Engineer: The target is an ABM domain-containing protein.

Target sequence: MIGVITHHWAKPDLVGEARTLLDGNGEAQSRHSGFLSRQTLISRSDPTKITTLVVWESNEIYDGWRASPERERAMSGADELWSRPAESERFDMVD

Starting binder: QIIEADKDLEPYLPDLVLEAELRFDISKGKSEEEIEEQGRKIAKASGKLLKHELRQQGLENLTIFFSWKKEGDKIIITHYVFEEEKAEEILR

In silico complex, binder last:
């Protein structure tokens, strides 16, 4: 299993739209074979910061998701929403 | 650090730092025991991610409890985040 933590920073006037797009991305992820779980965190100190915690069965499955037409459609128009580049880190989940 | 709850946490909910819920589909063709084992693995993995992120936000010395239940064709996992001192009280 792998975990992925991603931070997004929305433009201040686009936080609602960013939330909607990211939740739609989560819906698309949930239909992808090998998706396990997703959590969304909203920063208390920076209300424009949206953090997602996602668990996948494997690196190969997550690589397949990142390259998928489903992700491309779900994230369409996303580049206009951000005030700064997203930051993402992938983790091996050890027992 | 990521602990399956062995008692009702309702009395302690006013002291929660955070509560989070996960839902996933029951895998076809798996036994009840296999589904439970998968559920525990997901609960521990997602709990470790949550704890890592909270630590990055400056929230250290946390313990995460989890519970799971079956609802129809889904497994529901709940994470209950407490400060370590409160968690020690719960575990007594």
């Amino acid at each position: 299993m792998i975990g992925v933590i991603t931070h997004h920073w929305a433009k201040p006037d686009l936080v609602g739209e960013a939330r909607t797009l990211l939740d739609g991305n989560g819906e698309a992820q949930s239909r992808h074979s090998g998706f396990l779980s997703r959590q969304t965190l909203i920063s208390r100190s920076d209300p424009t910061k949206i953090t997602t915690l996602v668990v996948w069965e494997s690196n190969e499955i997550y690589d397949g998701w990142r390259a998928s037409p489903e992700r491309e459609r779900a994230m369409s128009g996303a580049d206009e929403l951000w005030s700064r580049p997203a930051e993402s880190e992938r983790f091996d989940m050890v027992d | 650090q990521i602990i399956e709850a062995d008692k009702d946490l309702e009395p302690y909910l006013p002291d929660l730092v955070l509560e989070a819920e996960l839902r996933f589909d029951i895998s076809k063709g798996k036994s009840e025991e296999e589904i439970e084992e998968q559920g525990r693995k997901i609960a521990k993995a997602s709990g470790k991610l949550l704890k890592h992120e909270l630590r990055q936000q400056g929230l250290e010395n946390l313990t995460i409890f989890f519970s799971w239940k079956k609802e129809g064709d889904k497994i529901i996992i709940t994470h209950y985040v407490f400060e370590e001192e409160k968690a020690e009280e719960i575990l007594r």

Analyst: All structures and binding changes here come from a model's predictions for each variant, not from measurement.

Engineer: Is the binder's S46→Y candidate predicted to be stronger or weaker than the starting template?

Analyst: Much weaker. S46, on the binder's first helix, only grazes target S37, Q39 and V55. With tyrosine, the model finds no reliable binding arrangement, perhaps because the rigid ring cannot fit against those strand residues.

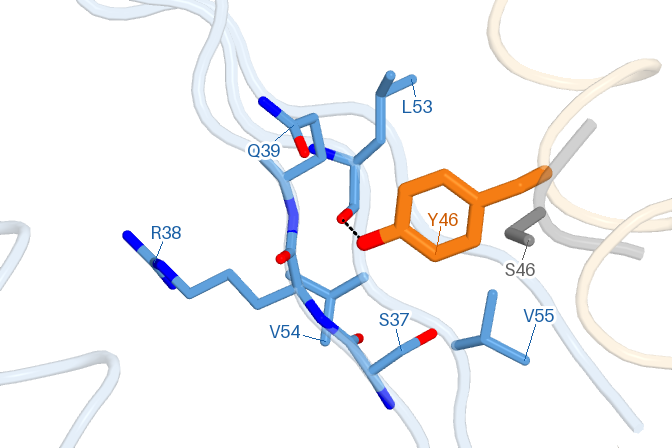
S46→Y beside target S37, Q39 and V55, with the old side chain gray, the new one orange and target residues blue. Only one of the repeated predictions is pictured each time, with dashes for its possible hydrogen bonds; some don't hold up in repeat predictions, and the text doesn't count them.

Engineer: Does L50→N sacrifice predicted binding strength?

Analyst: Yes, a great deal. L50, on the same helix, rests against target L41 and L53. Asparagine leaves the complex uncertain, probably because a polar amide is a poor partner for leucines.

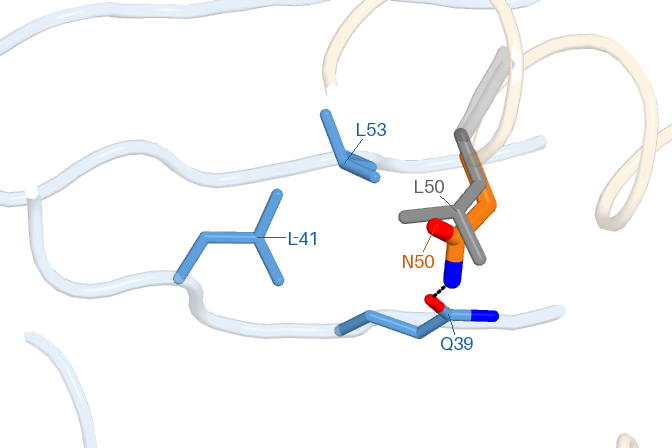
L50→N near target L41 and L53.

Engineer: With L49→G, L50→I and H79→D together, is modelled binding tightened or loosened?

Analyst: Greatly loosened, by the look of it, with no dependable docking. In the template, helix residue L49 covers target G3, I5, L53 and M93, while strand residue H79 brushes target Q39. Glycine removes a hydrophobic anchor and tends to destabilize helices, but any of these mutations could contribute.

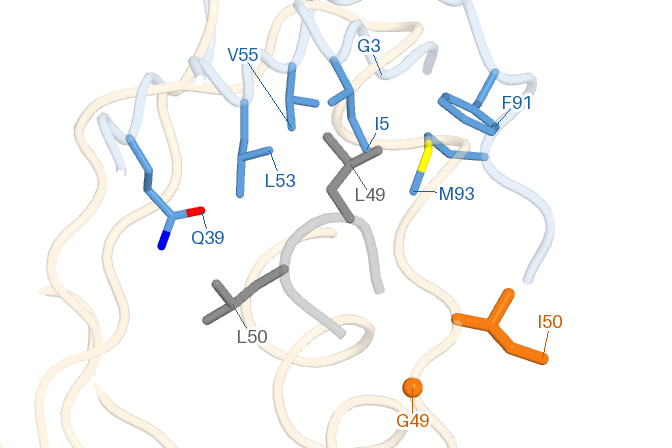
L49→G and L50→I, overlaid on the template's pose, near target G3, I5, L53 and M93.

Engineer: Can S46→R be regarded as beneficial for engaging the target?

Analyst: No, it is predicted to be highly detrimental. Serine's light touch on target S37, Q39 and V55 gives way to an unresolved complex. Arginine may be too long, and those neighbors offer no opposite charge.

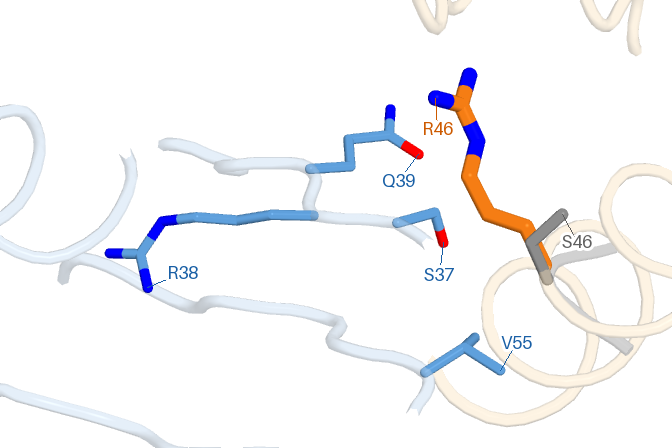
S46→R beside target S37, Q39 and V55.

Engineer: If the template acquires L49→M, which way would predicted binding move?

Analyst: Sharply downward, most likely. Leucine fits against target G3, I5, L53 and M93, whereas methionine yields no trustworthy placement. Both are hydrophobic, so shape or flexibility may matter, but the contacts don't explain so large a loss.

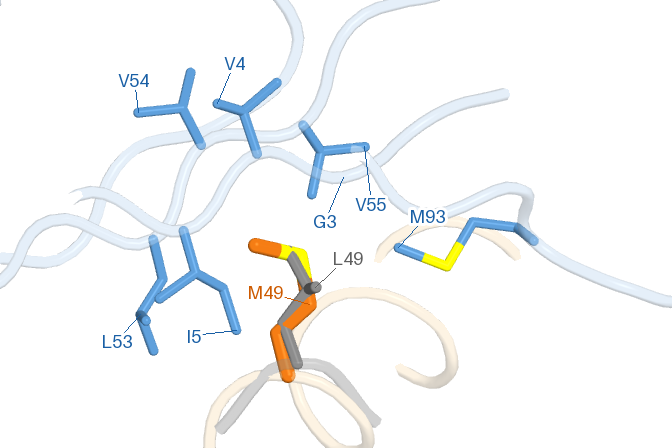
L49→M among target G3, I5, L53 and M93.

Engineer: Is the S46→Q candidate expected to bind more strongly or more weakly?

Analyst: More strongly, and it becomes the template. Where serine hardly reached, glutamine hydrogen-bonds to target S37 and the backbone of target L53, and leans on target V55. Its neutral, flexible amide seems to reach polar partners without tyrosine's bulk or arginine's charge.

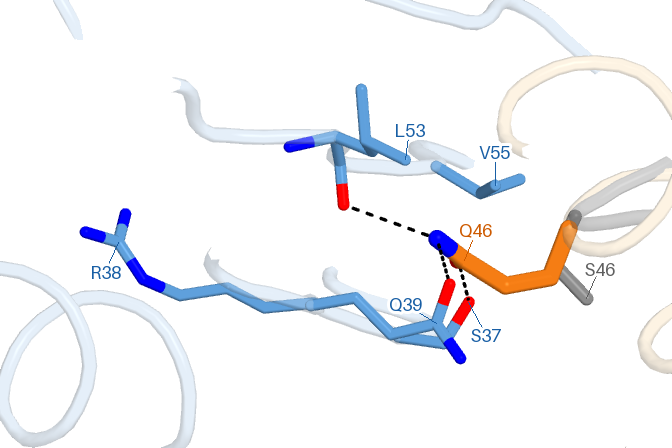
S46→Q beside target S37, L53 and V55.

Engineer: Does Q57→E cost any predicted strength?

Analyst: No, strength is about preserved, and the template stays. Q57, farther along the helix, has no lasting target contact, while glutamate forms a salt bridge with target K49. Water may compete for these charges, leaving little net gain.

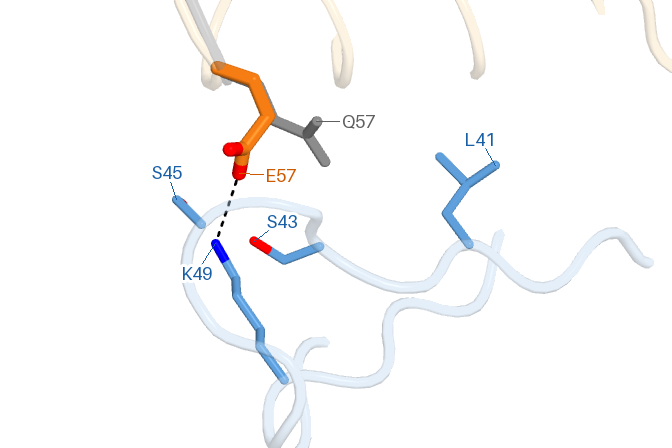
Q57→E near target K49.

Engineer: Do F24→Y, L50→D and E53→R tighten or loosen binding in the model?

Analyst: They loosen it severely, and no convincing complex emerges. In the template, loop residue F24 skims target L36, and helix residue E53 lies against target L41, T51 and L53. Aspartate at binder position 50 would put a charge against leucines, a plausible cause that isn't tested alone.

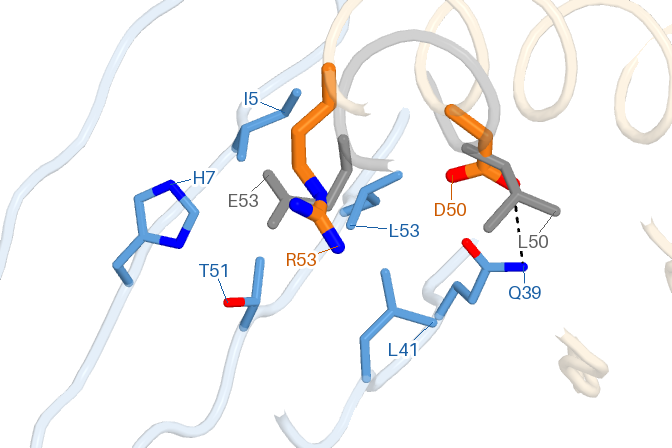
L50→D and E53→R near target L41, T51 and L53.

Engineer: Is K41→G beneficial for predicted engagement?

Analyst: No, it is essentially inconsequential, so it isn't kept. The binder's helix residue K41 leans on target M1, which glycine scarcely reaches. Meanwhile, binder Q46 gains packing against target L53 as binder E53 loses it. The lysine's contact appears dispensable.

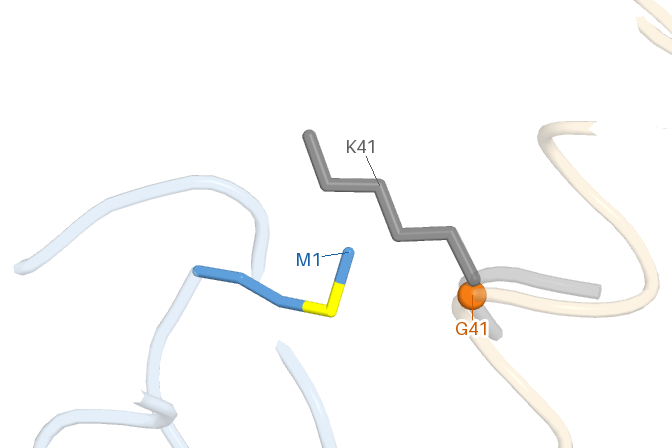
K41→G beside target M1.

Engineer: Suppose the template takes on E53→T. Where would modelled binding go?

Analyst: Downward, most likely. Threonine still meets target L41 and T51 but loses target L53. Binder Q56 gains a hydrogen bond to target H7, apparently too little to compensate. Threonine's short reach and low helix propensity could both count against it.

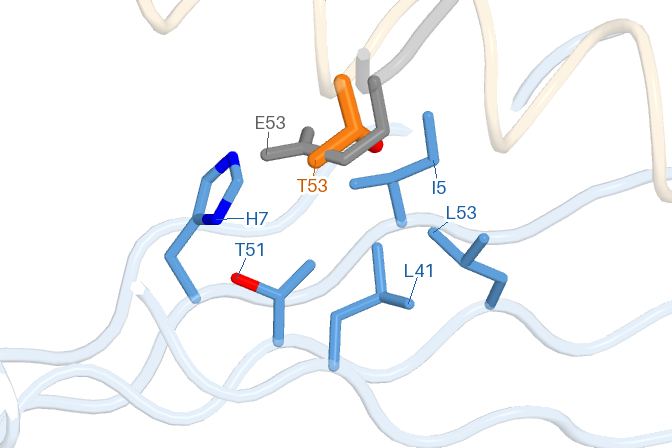
E53→T near target L41, T51 and L53.

Engineer: Is a candidate with K7→A, Y12→N and E53→F predicted to be stronger or weaker?

Analyst: Weaker. Phenylalanine keeps glutamate's partners and adds target I5 and H7. Of the binder's loop residues, A7 gains a backbone hydrogen bond with target T40, and N12, like the tyrosine, stays out of steady contact. But the binder shifts, separating its K48 from target M93 and its H52 from target I5. No single mutation can be blamed.

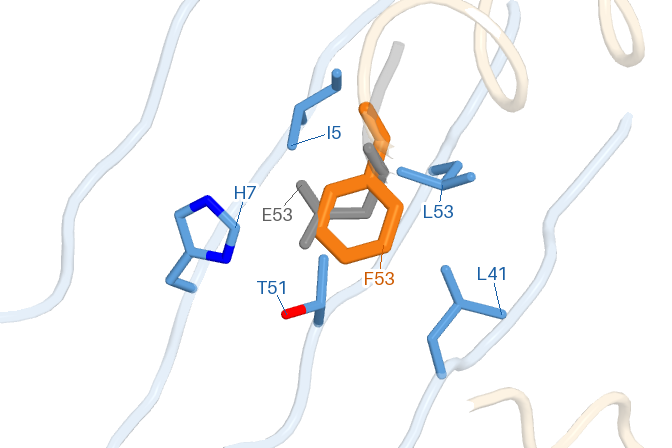
E53→F near target I5, H7, L41, T51 and L53.

Engineer: Do F24→L, L49→Y and H52→R sacrifice expected strength?

Analyst: Yes, heavily, and the model cannot settle on a complex. The template's F24 grazes target L36, L49 fills a hydrophobic patch, and helix residue H52 rests on target I5 and F91. A hydroxyl and a charge may suit that nonpolar surface poorly, though their effects aren't separated.

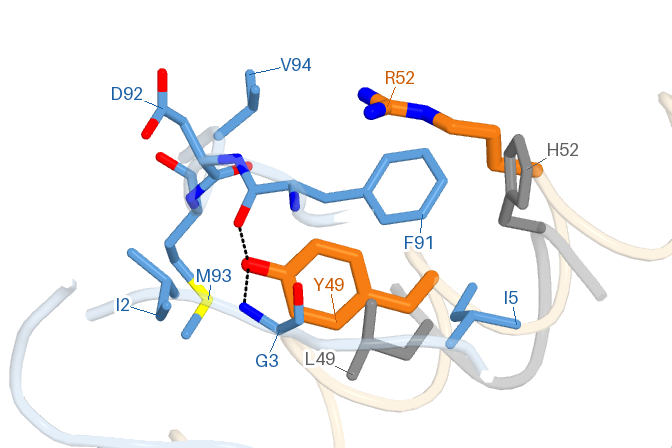
L49→Y and H52→R near target G3, I5, F91 and M93.

Engineer: With L22→A, is predicted binding tightened or loosened?

Analyst: Tightened, by the look of it, making this the new template. L22, on the binder's second strand, has no steady target contact by this stage. Alanine nestles against target Q39, and binder H79 gains a hydrogen bond to that glutamine, although binder K48 and H52 lose target M93 and I5, respectively. The smaller side chain may let the strand approach more closely.

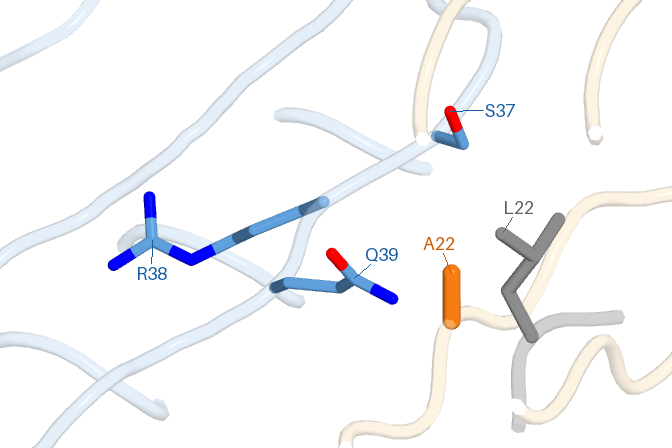
L22→A beside target S37, R38 and Q39.

Engineer: Can A22→G, L49→F and H52→F be regarded as beneficial?

Analyst: No, together they are predicted to make little difference, and the template stands. G22 trades packing on target Q39 for faint contacts nearby. F49 keeps target G3, I5 and M93 and adds I2, V55 and F91, but loses L53. F52 adds target I5 to F91. Binder E21 gains a backbone hydrogen bond with target R38, while binder Q46 loses target V55. Gains and losses may cancel.

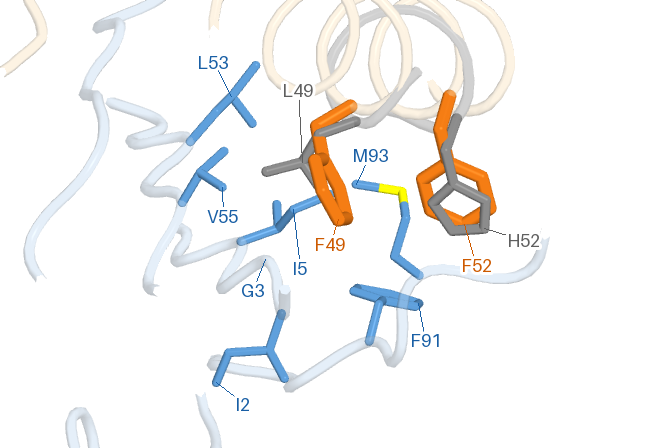
L49→F and H52→F near target I2, G3, I5, F91 and M93.

Engineer: If the template acquires L18→S, E19→T and E53→F, which way would predicted binding move?

Analyst: Upward, most likely, and all three are carried forward. On the second strand, L18 only brushed target L41, whereas serine hydrogen-bonds to target Q39. T19 grazes that glutamine, where glutamate had no stable contact. F53 adds target H7 and L41 to the I5, T51 and L53 that E53 touches in this template, plausibly covering that largely nonpolar patch better.

Binder E21 also pairs with the backbone of target R38, binder R23 meets target S30, and binder A22 moves from target Q39 to S37, while binder L50 loses target L41. Since E53→F also appeared in a weaker candidate, the credit belongs to the combination.

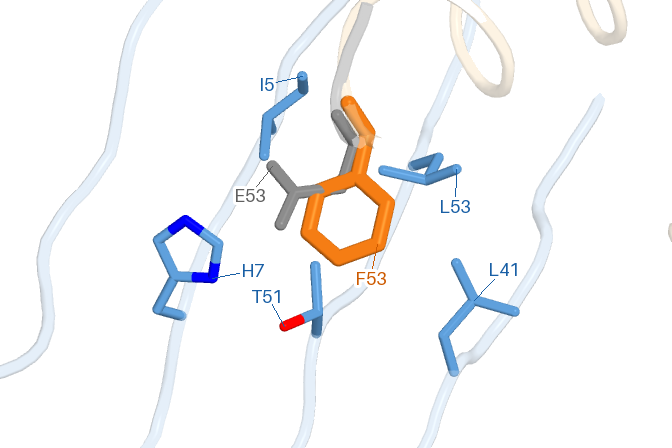
E53→F among target I5, H7, L41, T51 and L53.

Engineer: Is the S18→R, Q46→R and Q57→Y candidate a stronger or weaker binder in the model?

Analyst: Far weaker, with no credible docking. Binder Q57 hardly touches target K49, but S18 hydrogen-bonds to target Q39, and Q46 to target S37, Q39 and the L53 backbone. Arginines probably disrupt this network, consistent with the earlier result for arginine alone at position 46.

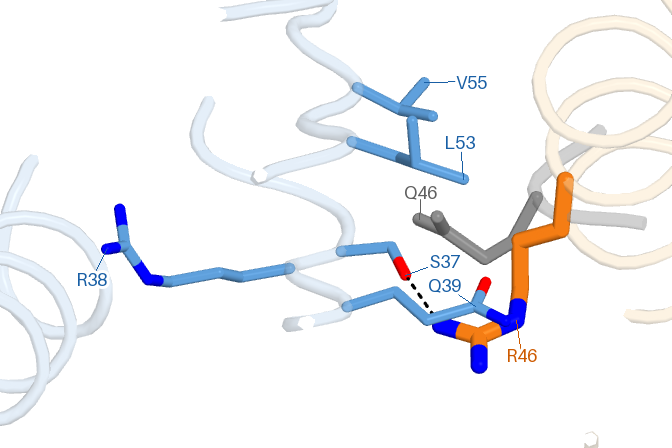
Q46→R beside target S37, Q39, L53 and V55.

Engineer: Do A45→V, K48→A and K74→Y give up predicted strength?

Analyst: Yes, a lot. On the helix, V45 presses on target V55 and M93, which alanine only skimmed, while A48 keeps just a faint touch on target M93. On the fourth strand, Y74 loses lysine's salt bridge with target E27. Binder L50 regains target L41, but binder S18, E21 and A22 lose their hold on target Q39, R38 and S37. Crowding or the missing charge could be responsible.

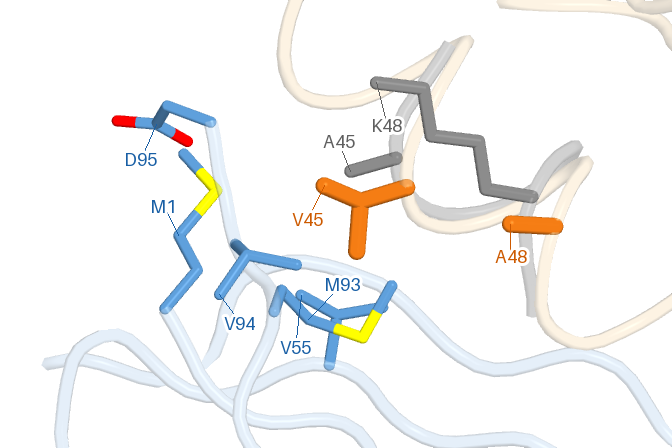
A45→V and K48→A near target M1, V55 and M93.

Engineer: With L49→D, is modelled binding tightened or loosened?

Analyst: Greatly loosened, it appears. Leucine contacts target G3, I5, L53, V54 and M93, and aspartate retains only M93. The binder shifts, forming backbone hydrogen bonds to target R44 while its second strand loses contacts with target R38 and Q39. Burying a carboxylate here is probably too costly.

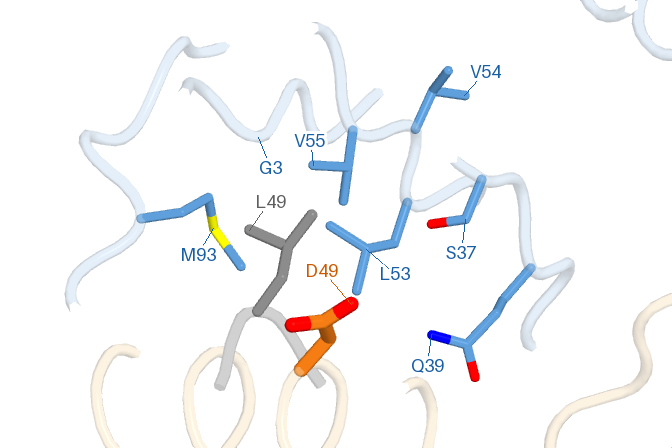
L49→D near target G3, L53, V54 and M93.

Engineer: Which design comes out best overall?

Analyst: The template carrying L18→S, E19→T, L22→A, S46→Q and E53→F. It is predicted to bind far better than the start, with a confidently modelled interface.

Final binder: QIIEADKDLEPYLPDLVSTAEARFDISKGKSEEEIEEQGRKIAKAQGKLLKHFLRQQGLENLTIFFSWKKEGDKIIITHYVFEEEKAEEILR

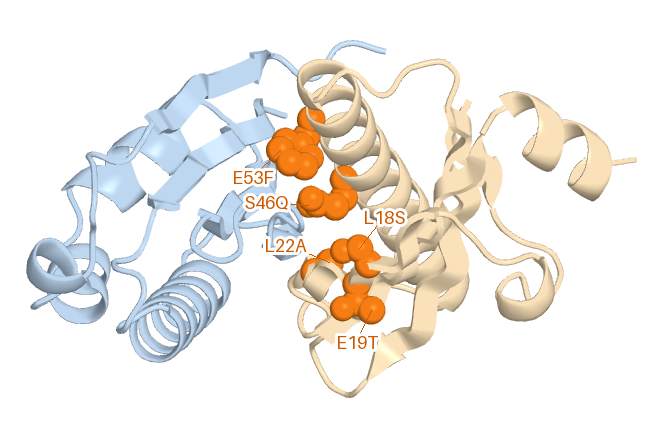
The final complex, with the target pale blue, the binder pale orange and side chains that differ from the start as orange spheres.

Engineer: What does this target want from a binder?

Analyst: The predictions favor a hydrophobic helix face on the target's sheet. Binder L49 covers target G3, I5, L53 and M93, L50 meets target L53, and F53 spans target I5, H7, L41, T51 and L53. Beside them, position 46 favors glutamine, whose neutral amide bonds to target S37, Q39 and the L53 backbone.

They also favor a binder strand lying close along the target's, with small alanine at 22 and backbone hydrogen bonds from E21 and R23 to target R38 and L36. In the best model, binder S18 and H79 bond to target Q39, and binder R23 and K74 pair with target E27, though none is tested alone.

The predictions disfavor tyrosine or arginine at binder position 46, polar replacements at 49 or 50, and threonine at 53. Even methionine fares badly at 49, where phenylalanine is tolerated in one combination. The mutations tried alone at binder positions 41 and 57 make little predicted difference.